# Mutations in a minibinder against toxin HigB-1

The target is the bacterial toxin HigB-1.

Target sequence: MIESFACKRTQRLFEGAGCSNSFRAFRRQAERKLQLLDSATTLDFLRSPPGNRLEALRGDRQGQYSIRINDQWRICFRFENGAAFDVEIVDYH

Starting binder sequence: MYRHYEFRWRGRLYSVYATEDHFLVYVDRDGDGRPDEELLFDANGRLSMYAANISDDDEEFYRARDDPRLQRRRRRVIERLRRELERRRRQ

Here is the predicted structure of the unmutated complex.
């Protein structure tokens, strides 16, 4: 379950309130991945689908995880007690 | 904890990831190892989302809250998956 967002554009997309121009090219993929994240009660749920490429992040984002939207974009989040926090779509080059 | 299993039905490969709360289903229509469709079933066995062409630029995505007819559009697949999941639960 997603409990909080770190980005209003990400929150608006998840809630169906609109899609910012920066997300338009991959809107459907992002919506799908956000829905998967909202459905997750454990990290193993996200690890099993190999296309998610679940990753424990390092450095400035240590303590966070990411799942893949496409080659350039990921969803970053913290995961605690069956819930996802500080969810945001980030550009990964 | 989750369970993972696969089965073939009507020429397609179904790959299922099942937890207490959800069933995540991938469909590979041509057997190339790259799934073409993704279905998510909730704890009540209702289809909550459906996506097609999930590796392509023309990906389609539907949520139950946005499409109240989603269950009917995939009725045969949903019924087949429910029977298969029931069979595996008893094992």
């Amino acid at each position: 379950m997603i409990e909080s967002f770190a980005c209003k554009r990400t929150q608006r997309l998840f809630e169906g309130a609109g899609c910012s121009n920066s997300f338009r090219a991959f809107r459907r993929q992002a919506e799908r991945k956000l829905q998967l994240l909202d459905s997750a009660t454990t990290l193993d749920f996200l690890r099993s689908p190999p296309g998610n490429r679940l990753e424990a992040l390092r450095g400035d984002r240590q303590g966070q995880y990411s799942i893949r939207i496409n080659d350039q974009w990921r969803i970053c989040f913290r995961f605690e007690n069956g819930a996802a926090f500080d969810v945001e779509i980030v550009d990964y080059h | 904890m989750y369970r993972h299993y696969e089965f073939r039905w009507r020429g397609r490969l179904y790959s299922v990831y099942a937890t207490e709360d959800h069933f995540l289903v991938y469909v590979d229509r041509d057997g190339d190892g790259r799934p073409d469709e993704e279905l998510l079933f909730d704890a009540n066995g209702r289809l909550s989302m459906y996506a097609a062409n999930i590796s392509d630029d023309d990906e389609e995505f539907y949520r139950a809250r946005d499409d109240p007819r989603l269950q009917r559009r995939r009725r045969r697949v949903i019924e087949r998956l429910r029977r298969e999941l029931e069979r595996r639960r008893r094992q």

All structures and binding outcomes described here are computed predictions, not measurements.

## H to S at position 22, F to R at position 61

This candidate scores far below the starting binder, the initial parent sequence. In the parent, strand residue H22 hydrogen-bonds to the backbone of target S39 and touches target F45, while binder F61 lies against target R28, E31 and R32. The candidate cannot be placed reliably. Serine may be too short for that bond, and arginine may repel the target's arginines.

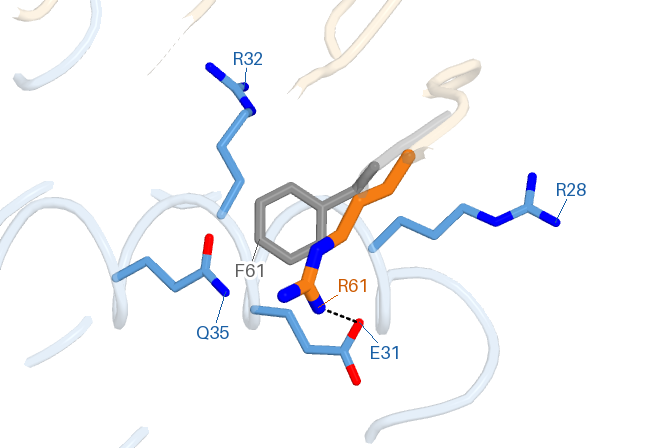
F to R at position 61, with the old side chain gray, the new one orange and target R28, E31, R32 and Q35 blue. Throughout, dashed lines are the polar contacts of just the one model drawn; the description keeps to bonds found in a majority of the models.

## H to Q at position 22, F to Q at position 61

Predicted affinity falls sharply with glutamine at both positions, and no dependable complex emerges. Glutamine is neutral, so added charge cannot explain this loss. One or both of the original flat rings probably matter.

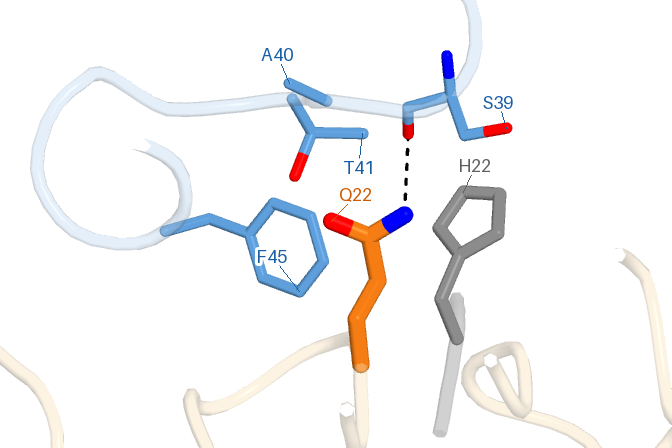
H to Q at position 22, near target S39, T41 and F45.

## Y to R at position 2, I to V at position 54

These loop mutations score far below the parent sequence. Binder Y2 originally meets target D44 and S48, and binder I54 meets target R32. Arginine could in principle pair with D44, and valine is only slightly smaller than isoleucine, but the candidate's placement is too uncertain to explain the loss.

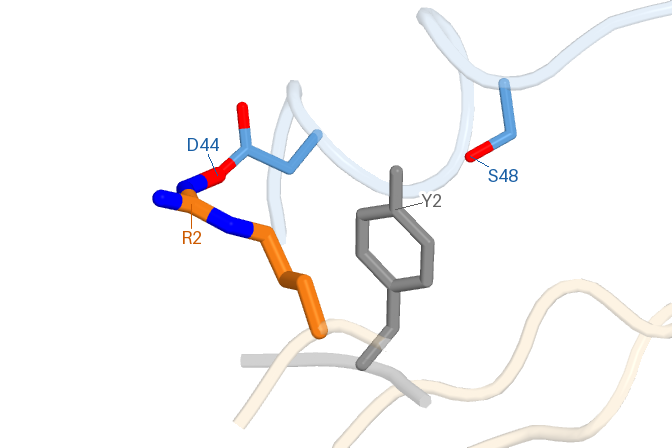
Y to R at position 2, near target D44 and S48.

## T to G at position 19, E to I at position 38

The pair brings a large fall in predicted affinity, with no clear binding mode. In the parent, T19 touches target F45, while strand residue E38 contacts target L36 and forms a salt bridge with target R32. Isoleucine cannot supply that charge pairing, and glycine may loosen its loop.

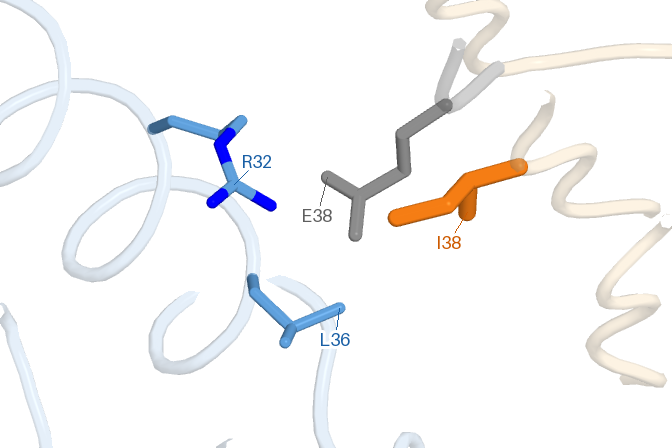
E to I at position 38, beside target R32 and L36.

## Y to V at position 2, R to G at position 10

The candidate scores far below the parent sequence, and its position on the target is unresolved. Valine shortens the side chain facing target D44 and S48. Binder R10 has no lasting target contact, but glycine could destabilize its loop, so either mutation may be responsible.

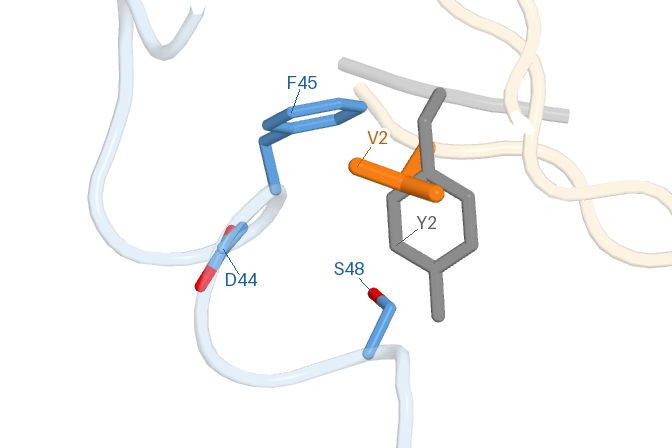
Y to V at position 2, near target D44, F45 and S48.

## Y to K at position 17, Y to A at position 26

Replacing both tyrosines makes predicted affinity fall steeply. On neighboring binder strands, Y17 rests against target S48 and Y26 against target P49. Aromatic rings often stack well on proline, and removing this surface may be why the candidate finds no settled orientation.

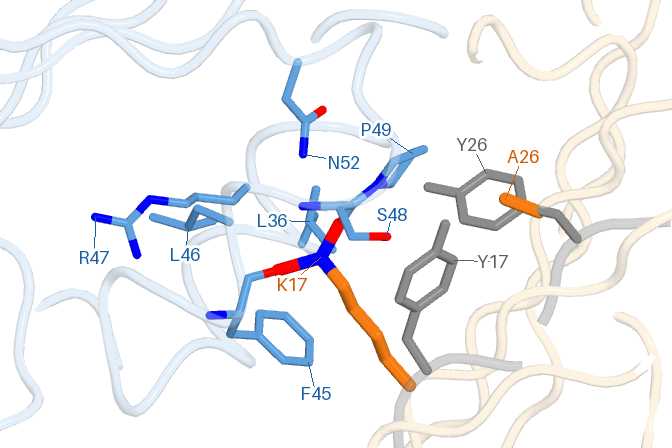
Y to K at position 17 and Y to A at position 26, around target F45, S48 and P49.

## M to Y at position 49

Predicted affinity rises with this single mutation. From its strand, tyrosine contacts target R32 and Q35, as methionine does. Its broad ring and polar hydroxyl plausibly suit these long polar side chains better. The gain comes although binder R65 loses a hydrogen bond to the backbone of target F14. Y49 joins the parent sequence.

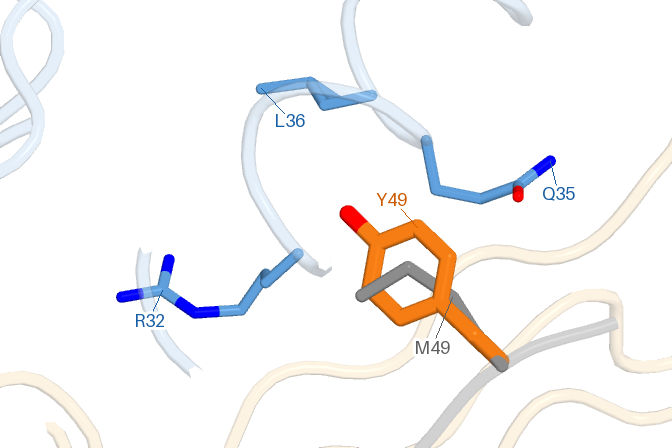
M to Y at position 49, beside target R32, Q35 and L36.

## T to S at position 19, S to I at position 48

This candidate scores above the parent sequence. Binder position 19 only grazes target F45 with either side chain. On the strand, binder S48 has no consistent partner, whereas isoleucine reaches target Q35. That added packing is a plausible cause, though neither mutation is tested alone. Both are carried forward.

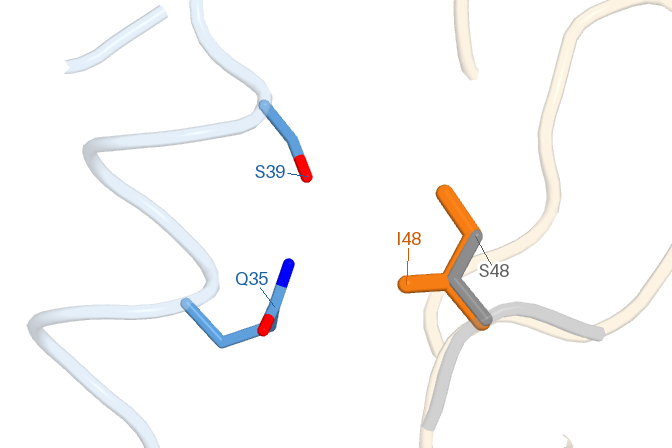
S to I at position 48, near target Q35 and S39.

## Y to F at position 49

Phenylalanine scores below the parent's tyrosine, which stays. Both rings lie against target R32 and Q35, so the contacts do not explain the difference. Since only the hydroxyl is removed, its polarity or extra reach appears useful here.

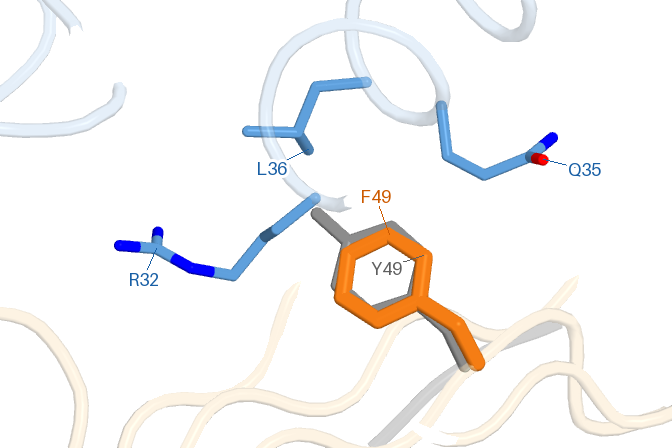
Y to F at position 49, beside target R32, Q35 and L36.

## Y to V at position 2, L to A at position 81

With this pair, predicted affinity rises. In the current parent, Y2 merely brushes target D44; valine settles against target D44, F45 and S48, and binder L40 gains contact with F45. The compact side chain may allow a closer fit. Binder position 81, in a helix, has no stable target contact before or after.

The earlier loss with V2 may therefore reflect the accompanying glycine or the different parent, although a contribution from A81 cannot be excluded. Both mutations enter the parent sequence.

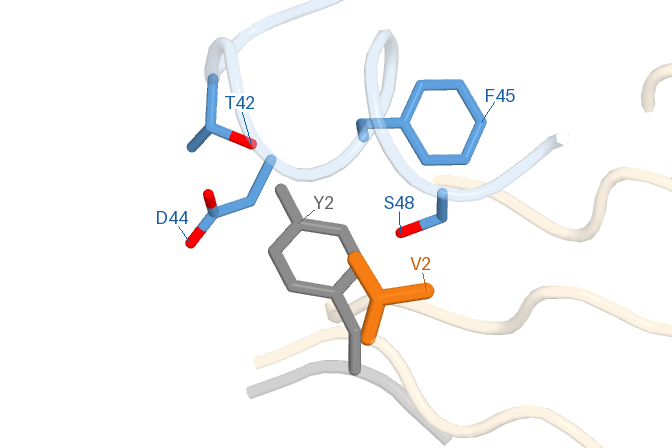
Y to V at position 2, with target T42, D44, F45 and S48.

## A to I at position 51, S to F at position 55

These larger side chains score far below the parent sequence. Binder A51, on a strand, lightly touches target R32, and loop residue S55 skims target Q29 and R32. The candidate yields no trustworthy complex, perhaps because hydrophobic bulk crowds this polar patch.

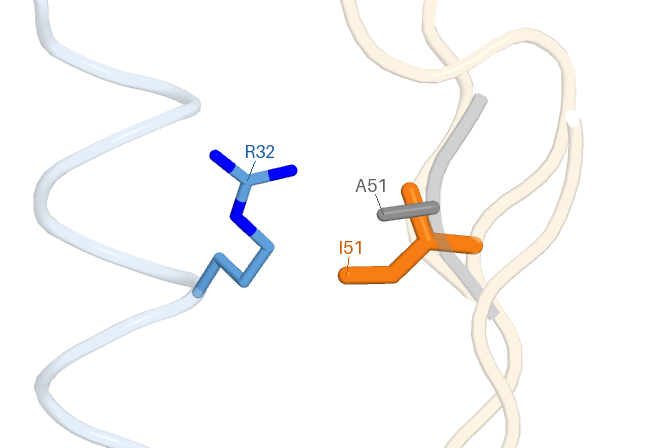
A to I at position 51, beside target R32.

## Y to W at position 17, F to D at position 61

Predicted affinity falls by a wide margin. Tryptophan keeps the contacts with target S48 and P49 and adds P50, but aspartate gives up phenylalanine's hold on target R28, E31, R32 and Q35. Other contacts shift: binder D57 and E60 reach target Q29, while binder L24 leaves target L36. Losing the F61 ring is the likelier cause, though it is not isolated.

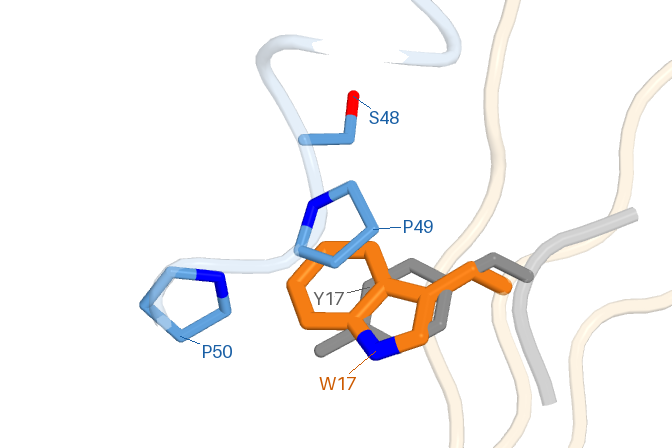
Y to W at position 17, near target S48, P49 and P50.

## E to N at position 38, F to M at position 61

The candidate scores far below the parent sequence and has no well-defined placement. Asparagine removes the charge that pairs with target R32, and methionine replaces the flat ring on the same target helix with a flexible chain. Keeping only polarity at one site and hydrophobicity at the other seems insufficient.

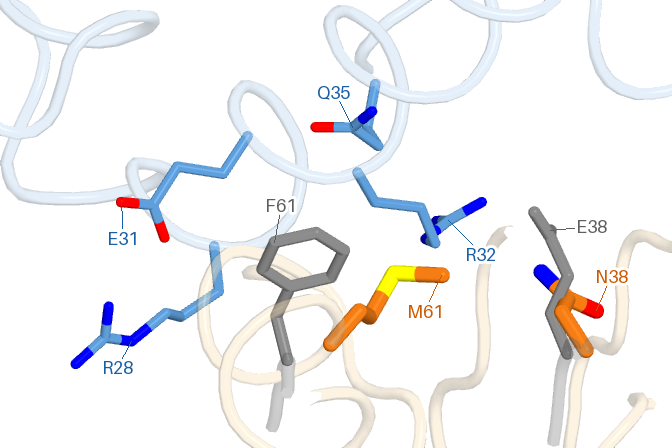
F to M at position 61 and E to N at position 38, overlaid on the parent's pose with target R28, E31, R32 and Q35.

## Y to F at position 17, A to D at position 51

A large fall in predicted affinity follows these mutations. Binder F17 retains target S48 and P49 and adds P50, while binder D51 turns a marginal contact into salt bridges with target R28 and R32. Despite further gains elsewhere, binder Y26 leaves target P49, binder E59 leaves target R28, and binder D56 loses its backbone hydrogen bond to target Q29. Attractive new contacts may thus cost more than they return, or the Y17 hydroxyl may matter.

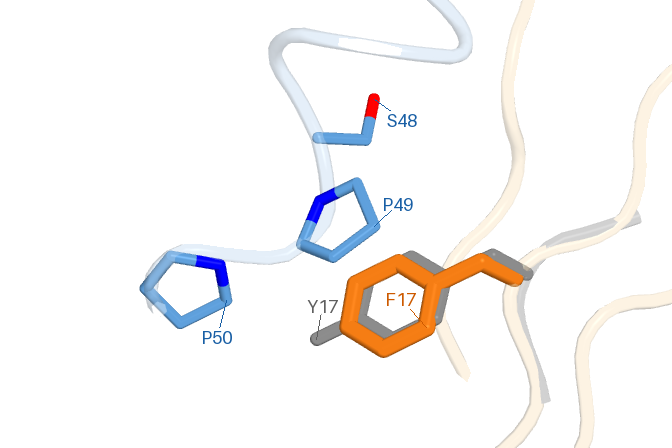
Y to F at position 17, near target S48, P49 and P50.

## E to W at position 38, A to W at position 51

The double tryptophan candidate scores far below the parent sequence. Both positions face target R32, so the mutations remove a salt bridge and probably overfill the space around that arginine. No reliable structure is available to confirm the crowding.

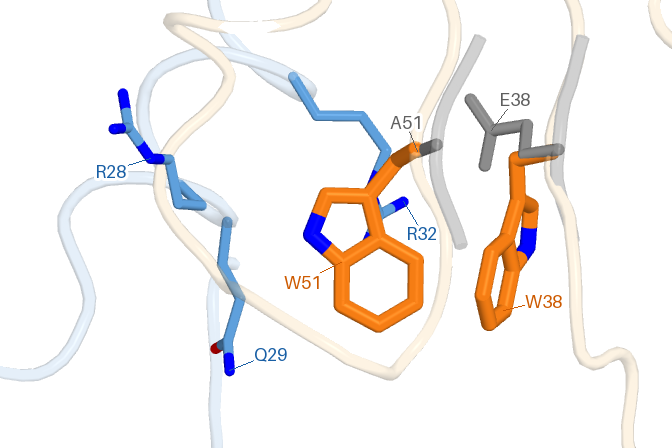
E to W at position 38 and A to W at position 51, overlaid on the parent's pose with target R28, Q29 and R32.

## Y to E at position 49

Predicted affinity falls heavily, and the binding mode becomes uncertain. The parent's Y49 covers target R32, Q35 and L36. Glutamate might pair with the arginine, but it offers less packing surface and brings charge near the leucine, which probably outweighs that attraction.

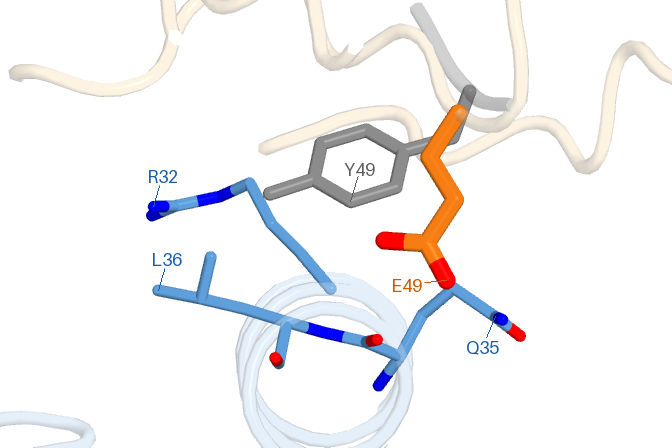
Y to E at position 49, overlaid on the parent's pose with target R32, Q35 and L36.

## Y to V at position 49, F to R at position 61

This pair scores far below the parent sequence, without a credible bound arrangement. The parent's rings lie along the target helix from R28 to L36. Valine probably reaches too little of it, and arginine adds positive charge beside target R28 and R32.

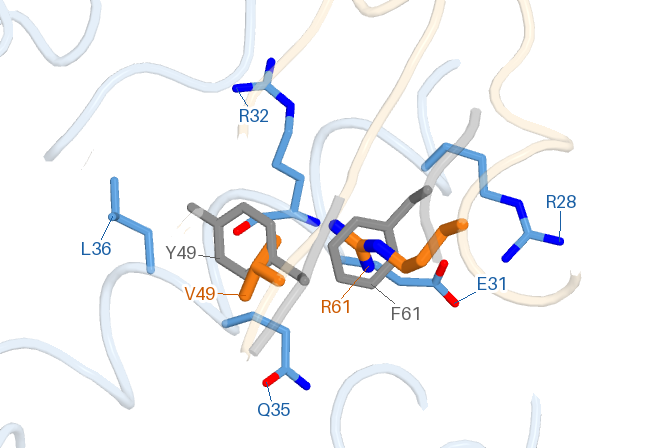
F to R at position 61 and Y to V at position 49, with target R28, E31, R32, Q35 and L36.

## The resulting design and what HigB-1 favors

The best design scores far above the start. It carries Y to V at position 2, T to S at position 19, S to I at position 48, M to Y at position 49 and L to A at position 81.

Final binder sequence: MVRHYEFRWRGRLYSVYASEDHFLVYVDRDGDGRPDEELLFDANGRLIYYAANISDDDEEFYRARDDPRLQRRRRRVIERARRELERRRRQ

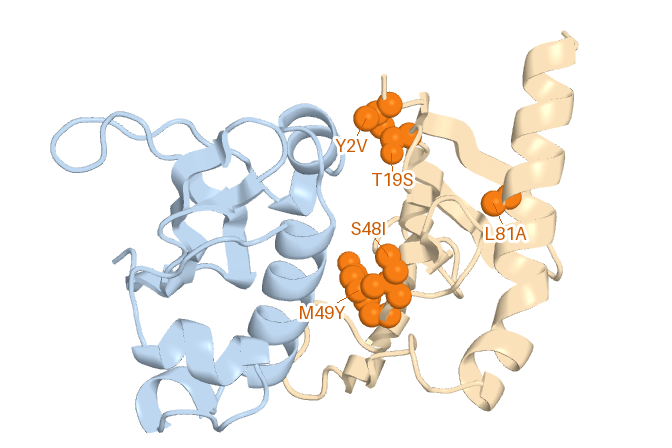
The final complex, with the target pale blue, the binder pale orange and side chains that differ from the start as orange spheres.

Along the target helix from R28 to L36, the predictions favor aromatic rings: tyrosine at binder position 49 and phenylalanine at 61. Acidic binder residues E38 and E59 accompany them, pairing with target R32. The evidence is firmest at position 49, the only one mutated alone.

Around target F45, S48 and P49, the favored design combines a compact V2, hydrophobic L24 and L40, and aromatic Y17 and Y26, with binder H22 hydrogen-bonding to the backbone of target S39. It also keeps S19, I48 and A81, although their separate contributions are unknown and the I48 contact does not persist in the final model.

The predictions argue against charged replacements for the rings at 49 and 61, removing the charge at 38, enlarging A51, and putting glycine at loop positions 10 or 19. Most of these cautions rest on paired mutations, so they are less certain for any one position.